User: The target is an N-acetyltransferase from Micrococcaceae, or possibly one domain of it: MTGTPSAENNSTTVERIAHKNLRLEQDEDRERYELWQGEQFIGFLGYHDDDDVVEIQHTIIAERFGRQGYARALVTLVLDKLRSEGKKIIPQCSYVLDYLSRYPEYKDMVLRT
The starting minibinder is: QVSEKALRGWFAFVEKIKEKFRDNPGLSDKQRRNYRSDALDLLRMVKEGVDVSEEELKKLHDYVMFN

Modelled complex:
């Protein structure tokens, strides 16, 4: 039974509970982040990097992995990485907009206006 | 087997890309290629377990490539 966790322990919960051996791979030429679990390709997040601002365009998880927390894990990993790089975001996909309402600790990354 | 929901989702994604291209004529060739490539990867992910003919897959591929 998976529920959407509260804002507490989001990063720790992602690694320990459902998604062991997750690996984020960045393909800069294709402008996307890929989520892998071991050798299994799970899905990807498309973006456009314009200076210090990252436009997040779509979040895509293969249907067989849907509704198992993989999309949440992917977005968490990407946002943690972008925050460590000092980047701001422009969310343009509905999943990330919903994610930010559920995990408000990432809202300060959104480029105002 | 692919669900009709997943295939409808793919068509909706492609339509959003077409709107993006129409509304943003200044998109670079690289950005356009990346959107199309992502749409084709999504189609491959949807077709896992799909009983769709090679002819039908070519039609879907061409639909994406001719925007």
């Amino acid at each position: 039974m998976t529920g959407t966790p509260s804002a507490e322990n989001n990063s720790t919960t992602v690694e320990r509970i459902a998604h062991k051996n997750l690996r984020l791979e960045q393909d800069e030429d294709r402008e996307r982040y890929e989520l892998w679990q071991g050798e299994q390709f799970i899905g990807f997040l498309g973006y456009h990097d314009d200076d210090d601002v990252v436009e997040i365009q779509h979040t895509i998880i293969a249907e067989r992995f849907g509704r198992q927390g993989y999309a949440r894990a992917l977005v968490t990993l990407v946002l943690d990485k972008l925050r460590s790089e000092g980047k701001k975001i422009i969310p343009q996909c509905s999943y990330v907009l919903d994610y930010l309402s559920r995990y408000p600790e990432y809202k300060d990354m959104v480029l105002r206006t | 087997q692919v669900s009709e929901k997943a295939l409808r989702g793919w068509f909706a994604f492609v339509e959003k890309i077409k709107e993006k291209f129409r509304d943003n004529p200044g998109l670079s060739d690289k950005q356009r290629r990346n959107y199309r490539s992502d749409a084709l990867d999504l189609l491959r992910m949807v077709k896992e377990g799909v009983d769709v003919s090679e002819e039908e897959l070519k039609k879907l591929h061409d639909y994406v490539m001719f925007n």
Where do they meet?

Reply: The site is mostly strands, with a hydrophobic patch (Phe41, Phe44, Ile60, Ile61), two arginines (Arg30, Arg32) and polar residues including His48, Gln57 and His58. The binder's second helix supplies most contacts, helped by the first. All structures and binding outcomes here are computed, not measured.

User: What does V2K+L42F do?

Reply: Predicted binding is greatly improved, making this the baseline. In the second helix, Phe42 rests against the target's Ile60 as leucine did, perhaps covering it more fully. In a terminal loop, Val2 grazed the target's Glu63, while Lys2 has no lasting contact. Neither change can be credited alone.

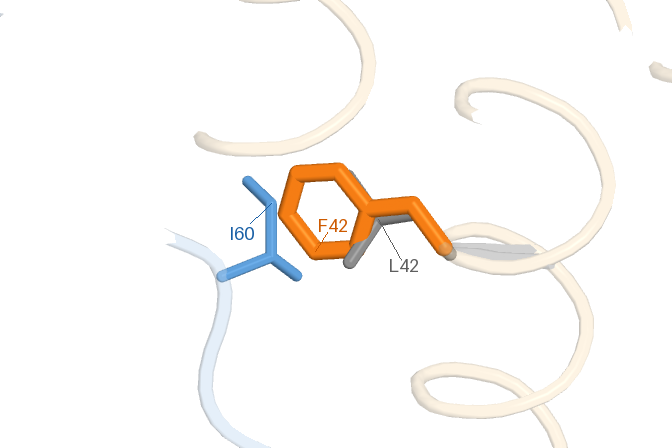
L42F beside the target's Ile60, with the old side chain gray, the new one orange and target residues blue. Throughout, dashed lines are the polar contacts of just the one model drawn; a bond that most other predictions lack is treated as absent in the text.

User: What about F42I+M45A?

Reply: Predicted binding is sharply reduced, and the binder cannot be placed reliably. Met45, in the second helix, lay against the target's Phe41, Phe44, Ile60, Ile61 and Ala62. Alanine probably leaves that patch uncovered, though replacing Phe42 may also matter.

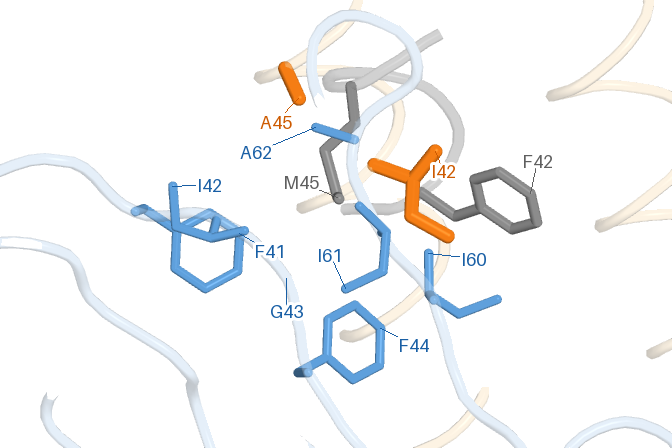
F42I+M45A with target residues including Phe41, Phe44, Ile60 and Ile61.

User: And Q31M?

Reply: It greatly reduces predicted binding. Gln31, early in the second helix, both touches and hydrogen-bonds to the target's His48. Methionine keeps only the touch, suggesting that the polar amide matters.

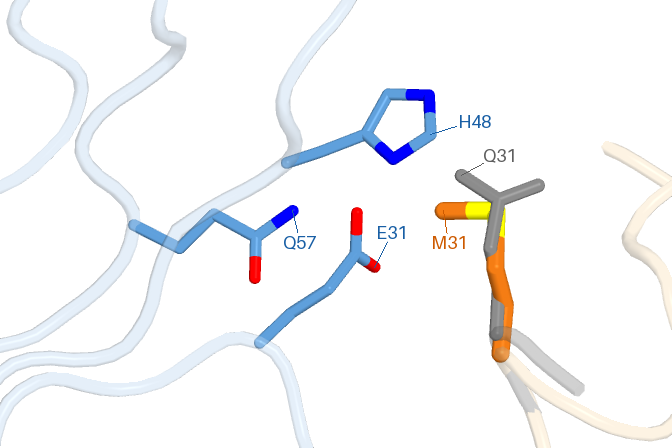
Q31M near the target's Glu31, His48 and Gln57.

User: How does F11L fare?

Reply: Predicted binding is improved, and Leu11 joins the baseline. Neither side chain at this first-helix position has a lasting target contact, so the contacts don't explain the gain.

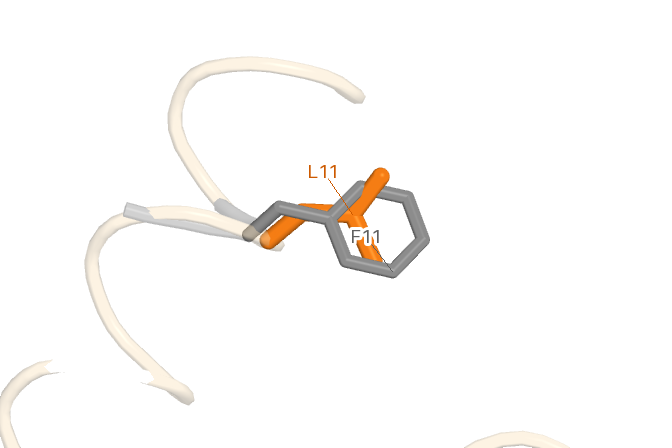
F11L, with no target residue close enough to draw.

User: What happens with D41K+E48K?

Reply: Predicted binding is heavily reduced. The binder's Asp41 formed salt bridges with the target's Arg30 and Arg32, and its loop residue Glu48 lay against Arg64. Neither lysine holds a contact, the binder shifts, and its Asp38 loses Arg30 too. Repulsion from the arginines is a likely cause.

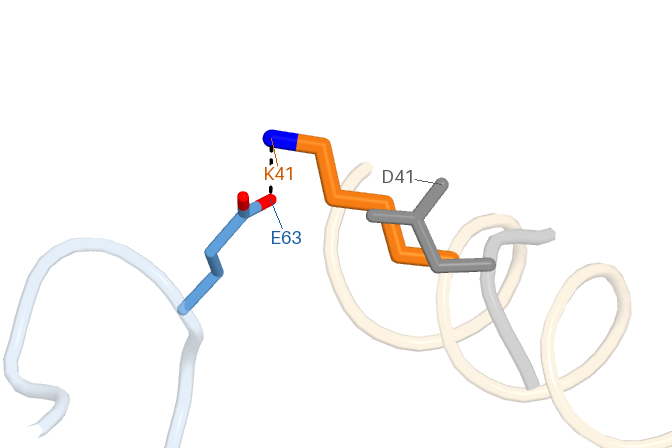
D41K near the target's Glu63, with the old binder overlaid on the new pose.

User: And R33I+D38N?

Reply: This design has much reduced predicted binding. Position 33 stays off the target. Asn38, midway along the second helix, hydrogen-bonds to the target's Arg32 and His58 and still touches Phe44, but lacks aspartate's salt bridges to Arg30 and Arg32. The missing charge is the likelier culprit.

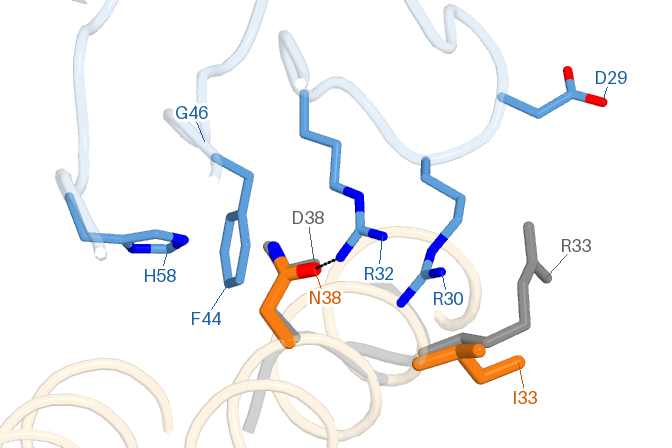
R33I+D38N with target residues including Arg30, Arg32, Phe44 and His58.

User: What does F13L+F42L give?

Reply: Predicted binding is reduced by a wide margin. Leu13, in the first helix, still meets the target's His58, and Leu42 still meets Ile60. The binder's Gln31 gains a hydrogen bond to the target's His48, but Met45 loses the target's Ile61. The smaller side chains may fit less snugly.

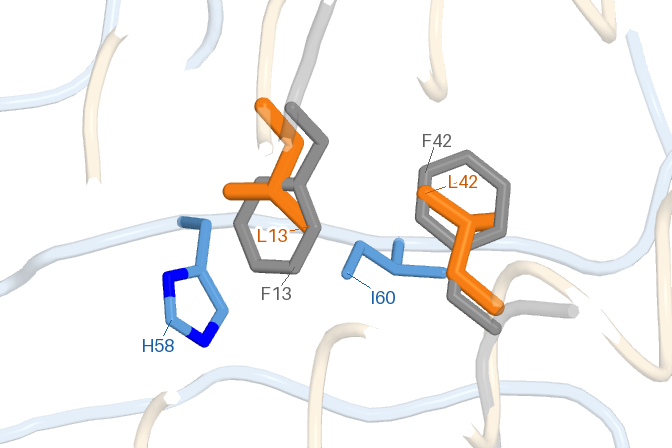
F13L+F42L beside the target's His58 and Ile60.

User: How about F13S+D38W?

Reply: Predicted binding is greatly reduced, with no dependable placement of the binder. Serine removes the ring that met the target's His58, while tryptophan puts uncharged bulk where aspartate paired with Arg30 and Arg32. Either could be responsible.

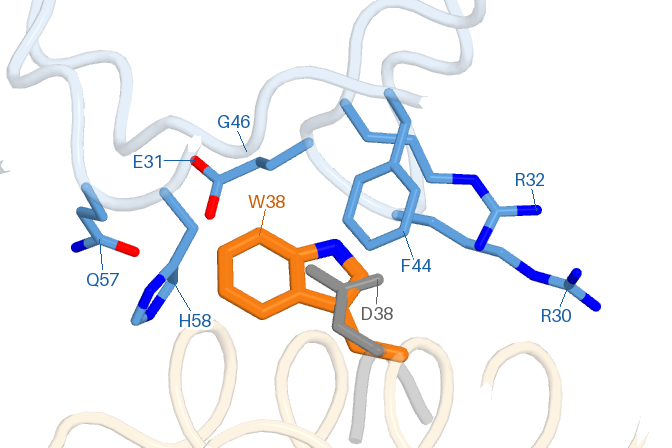
D38W with target residues including Arg30, Arg32, Phe44 and His58.

User: And K47F?

Reply: It improves predicted binding and is carried forward. Position 47, at the end of the second helix, has no persistent target contact before or after, leaving the benefit unexplained.

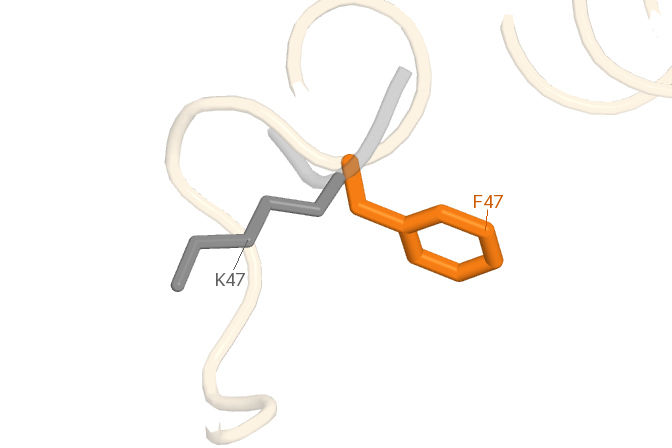
K47F, with no target residue within drawing range.

User: What does F13L do alone?

Reply: Predicted binding is strongly reduced. Here leucine loses phenylalanine's contact with the target's His58. The binder's Lys20 trades the target's Glu55 and Gln92 for His58 and Ile60, and the binder's Phe21 also reaches His58. Phe13 may help keep the first helix seated.

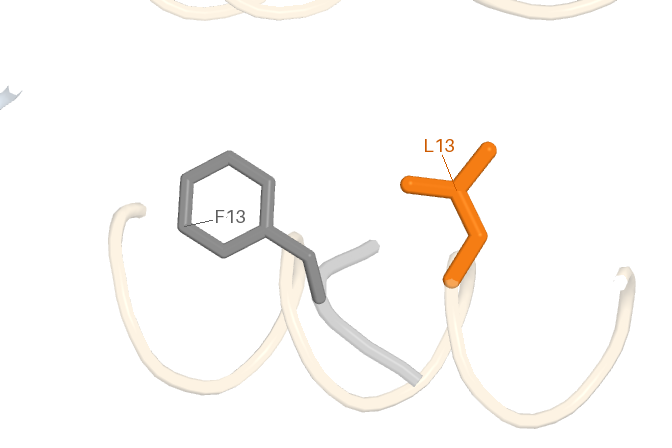
F13L, with the old binder overlaid on the new pose and no target residue close enough to draw.

User: What about S37Q+D41R?

Reply: Predicted binding is reduced. Gln37 only brushes the target's arginines, whereas serine hydrogen-bonded to Arg30. Arg41 finds a salt bridge with the target's Glu34 and touches Phe41 and Phe44, but brings positive charge close to Arg32. The binder's Asp38 also loses its bridge to Arg30. The new contacts apparently cannot replace the acid's pairings.

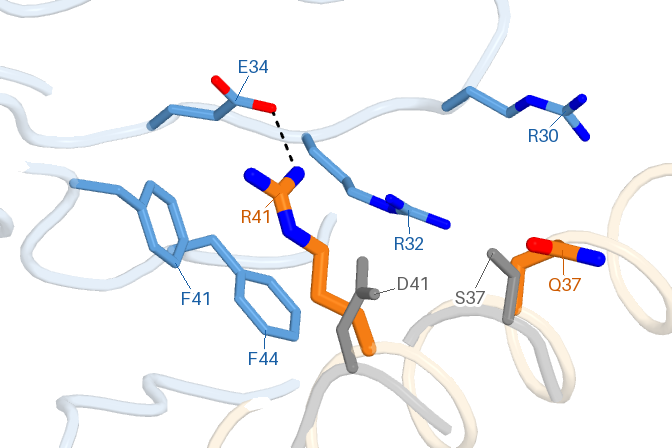
S37Q+D41R with the target's Arg30, Arg32, Glu34, Phe41 and Phe44.

User: And F13W+K16M?

Reply: The pair reduces predicted binding. Trp13 keeps the contact with the target's His58, and position 16 remains uninvolved, but the binder's Lys20 loses its salt bridge to the target's Glu55. The larger ring may nudge the first helix, though its effect isn't isolated.

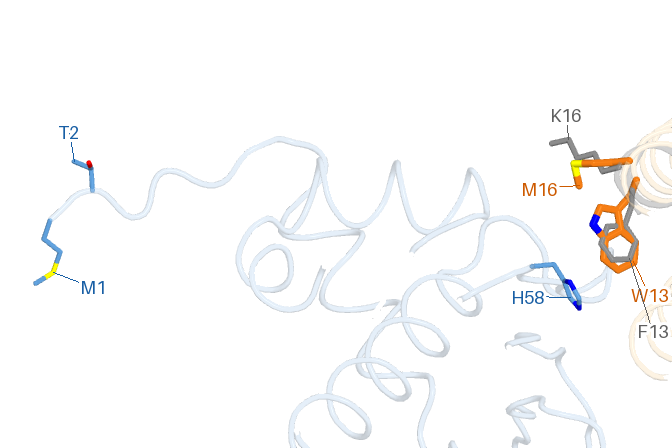
F13W+K16M near the target's Met1, Thr2 and His58.

User: How does Y35R+S37N fare?

Reply: Predicted binding is markedly reduced. Tyr35, in the second helix, hydrogen-bonded to the target's Gln57 and leaned on Gln57 and His58. Arginine merely skims Gln57, as Asn37 does the target's Arg30. The binder shifts, its Phe13 leaving His58 and its Lys20 moving from the target's Glu55 and Gln92 to Ile60. Tyrosine's ring and hydroxyl plausibly anchor the original arrangement.

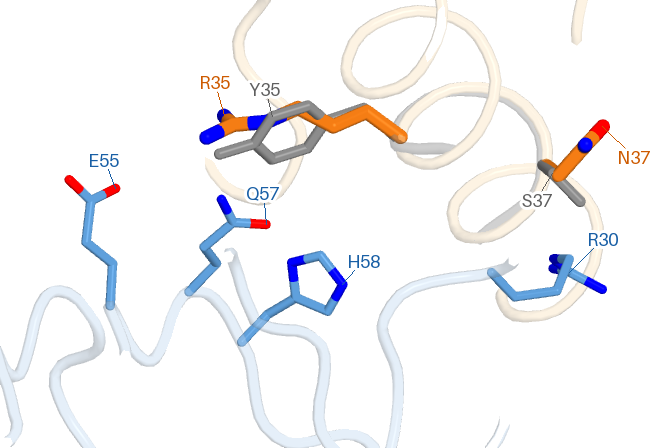
Y35R+S37N with the target's Arg30, Glu55, Gln57 and His58.

User: What happens with Q31D+D38L?

Reply: Predicted binding is severely reduced, and the binder's position becomes uncertain. Leu38 cannot form salt bridges with the target's arginines, and the shorter Asp31 may not reach the target's His48 as glutamine did.

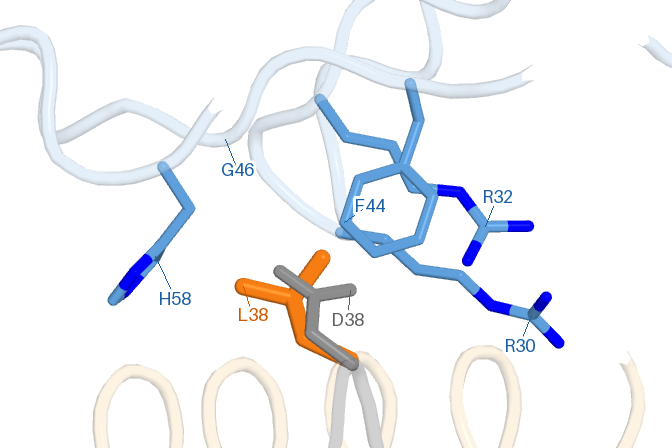
D38L with target residues including Arg30, Arg32, Phe44 and His58.

User: And W10F+S37A?

Reply: Predicted binding is essentially unchanged, so the baseline stays. Position 10, in the first helix, has no regular target contact either way. Ala37 gives up serine's hydrogen bond to the target's Arg30, which suggests that bond is dispensable.

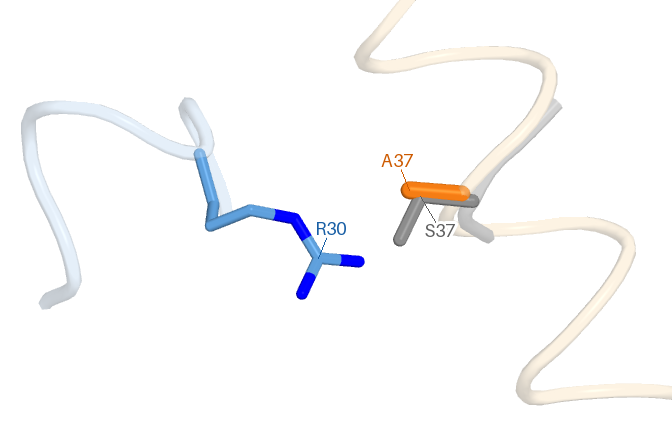
S37A beside the target's Arg30.

User: What does K2V+R33M do?

Reply: Predicted binding is improved, and both changes enter the baseline. Lys2 just grazed the target's Glu63 in the baseline, while the restored valine and both residues at position 33 lack lasting contacts. Removing two positive charges might suit a site bearing arginines, but the contacts show no cause.

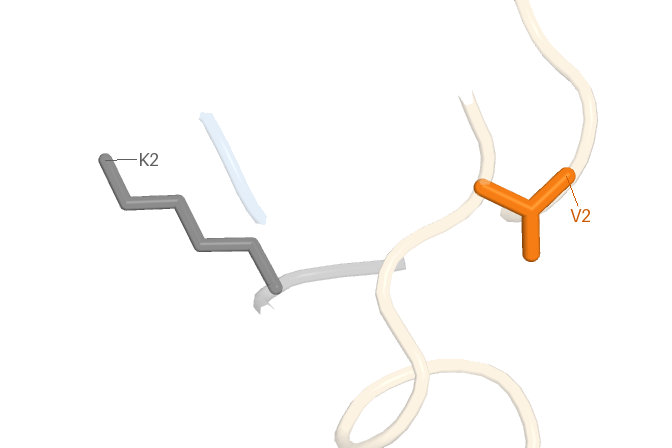
K2V, with the old binder overlaid on the new pose and no target residue near enough to draw.

User: How about K30R+E48N?

Reply: They leave predicted binding about the same and are not kept. Lys30, early in the second helix, had a salt bridge and a backbone hydrogen bond with the target's Asp29, and Glu48 bridged to the target's Arg64. Both replacements only brush those partners. These pairings may be optional, or offset by new contacts from the binder's Phe13, Lys16 and Phe42 to the target's Met1 and Gly3.

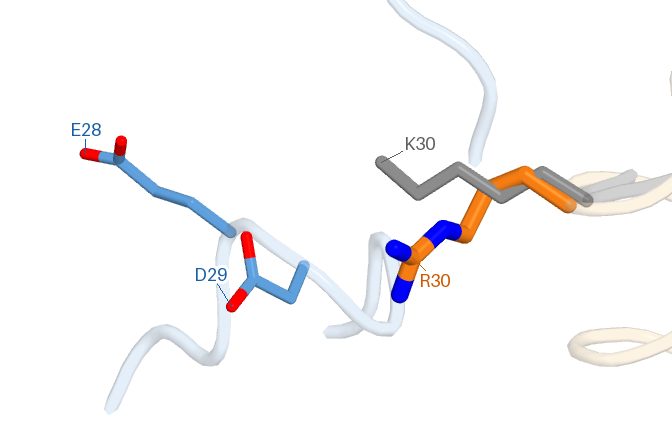
K30R near the target's Glu28 and Asp29.

User: And F42M?

Reply: Predicted binding is more or less unchanged, so Phe42 stays. Methionine also rests against the target's Ile60, suggesting that a long, flexible hydrophobic chain can stand in for the ring.

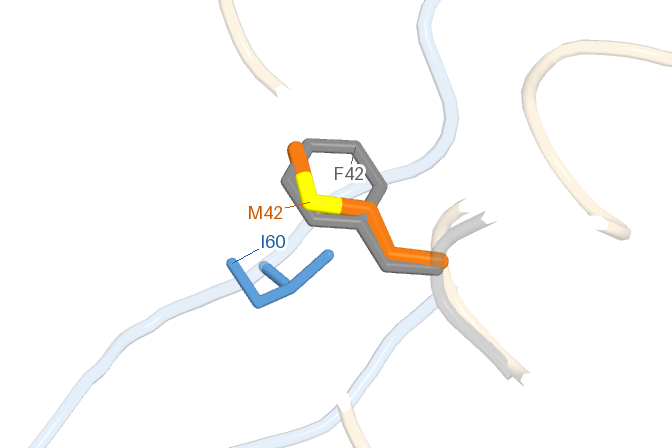
F42M beside the target's Ile60.

User: Which design is best overall?

Reply: The one carrying F11L+R33M+L42F+K47F, with position 2 back to valine. Its predicted binding is greatly improved over the start, and its interface is modelled confidently, although only Phe42 among the new residues consistently touches the target.

Its sequence is: QVSEKALRGWLAFVEKIKEKFRDNPGLSDKQRMNYRSDALDFLRMVFEGVDVSEEELKKLHDYVMFN

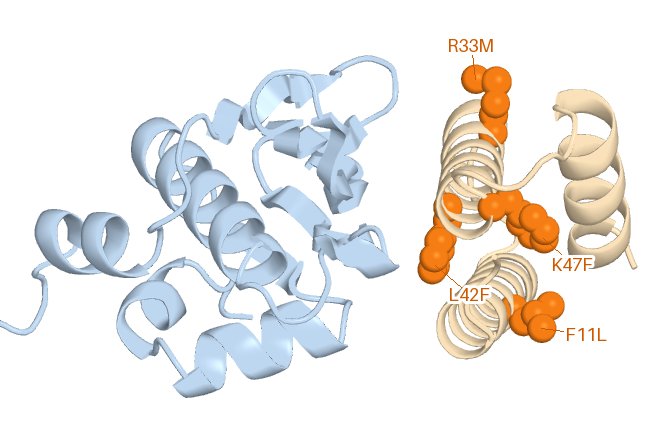
The whole final complex, target pale blue and binder pale orange, with side chains that differ from the start as orange spheres.

User: What does this target want from a binder?

Reply: The predictions favor acids at binder positions 38 and 41, facing the target's Arg30 and Arg32. They favor Met45 across the hydrophobic patch, with phenylalanine or methionine at 42 against Ile60. Phe13 suits the target's His58, Gln31 supplies a hydrogen bond to His48, and Tyr35 offers a ring and hydroxyl to Gln57 and His58. The evidence is most direct for Phe13 and Gln31, since positions 35, 38, 41 and 45 change only in pairs.

The binder's Lys30, Ser37 and Glu48 appear more tolerant, and positions away from the target can still help. The modelled outcomes argue against positive charge at 41, losing the charge at 38, shrinking 13 or 45, and replacing the polar groups at 31 and 35 that reach the target's strands.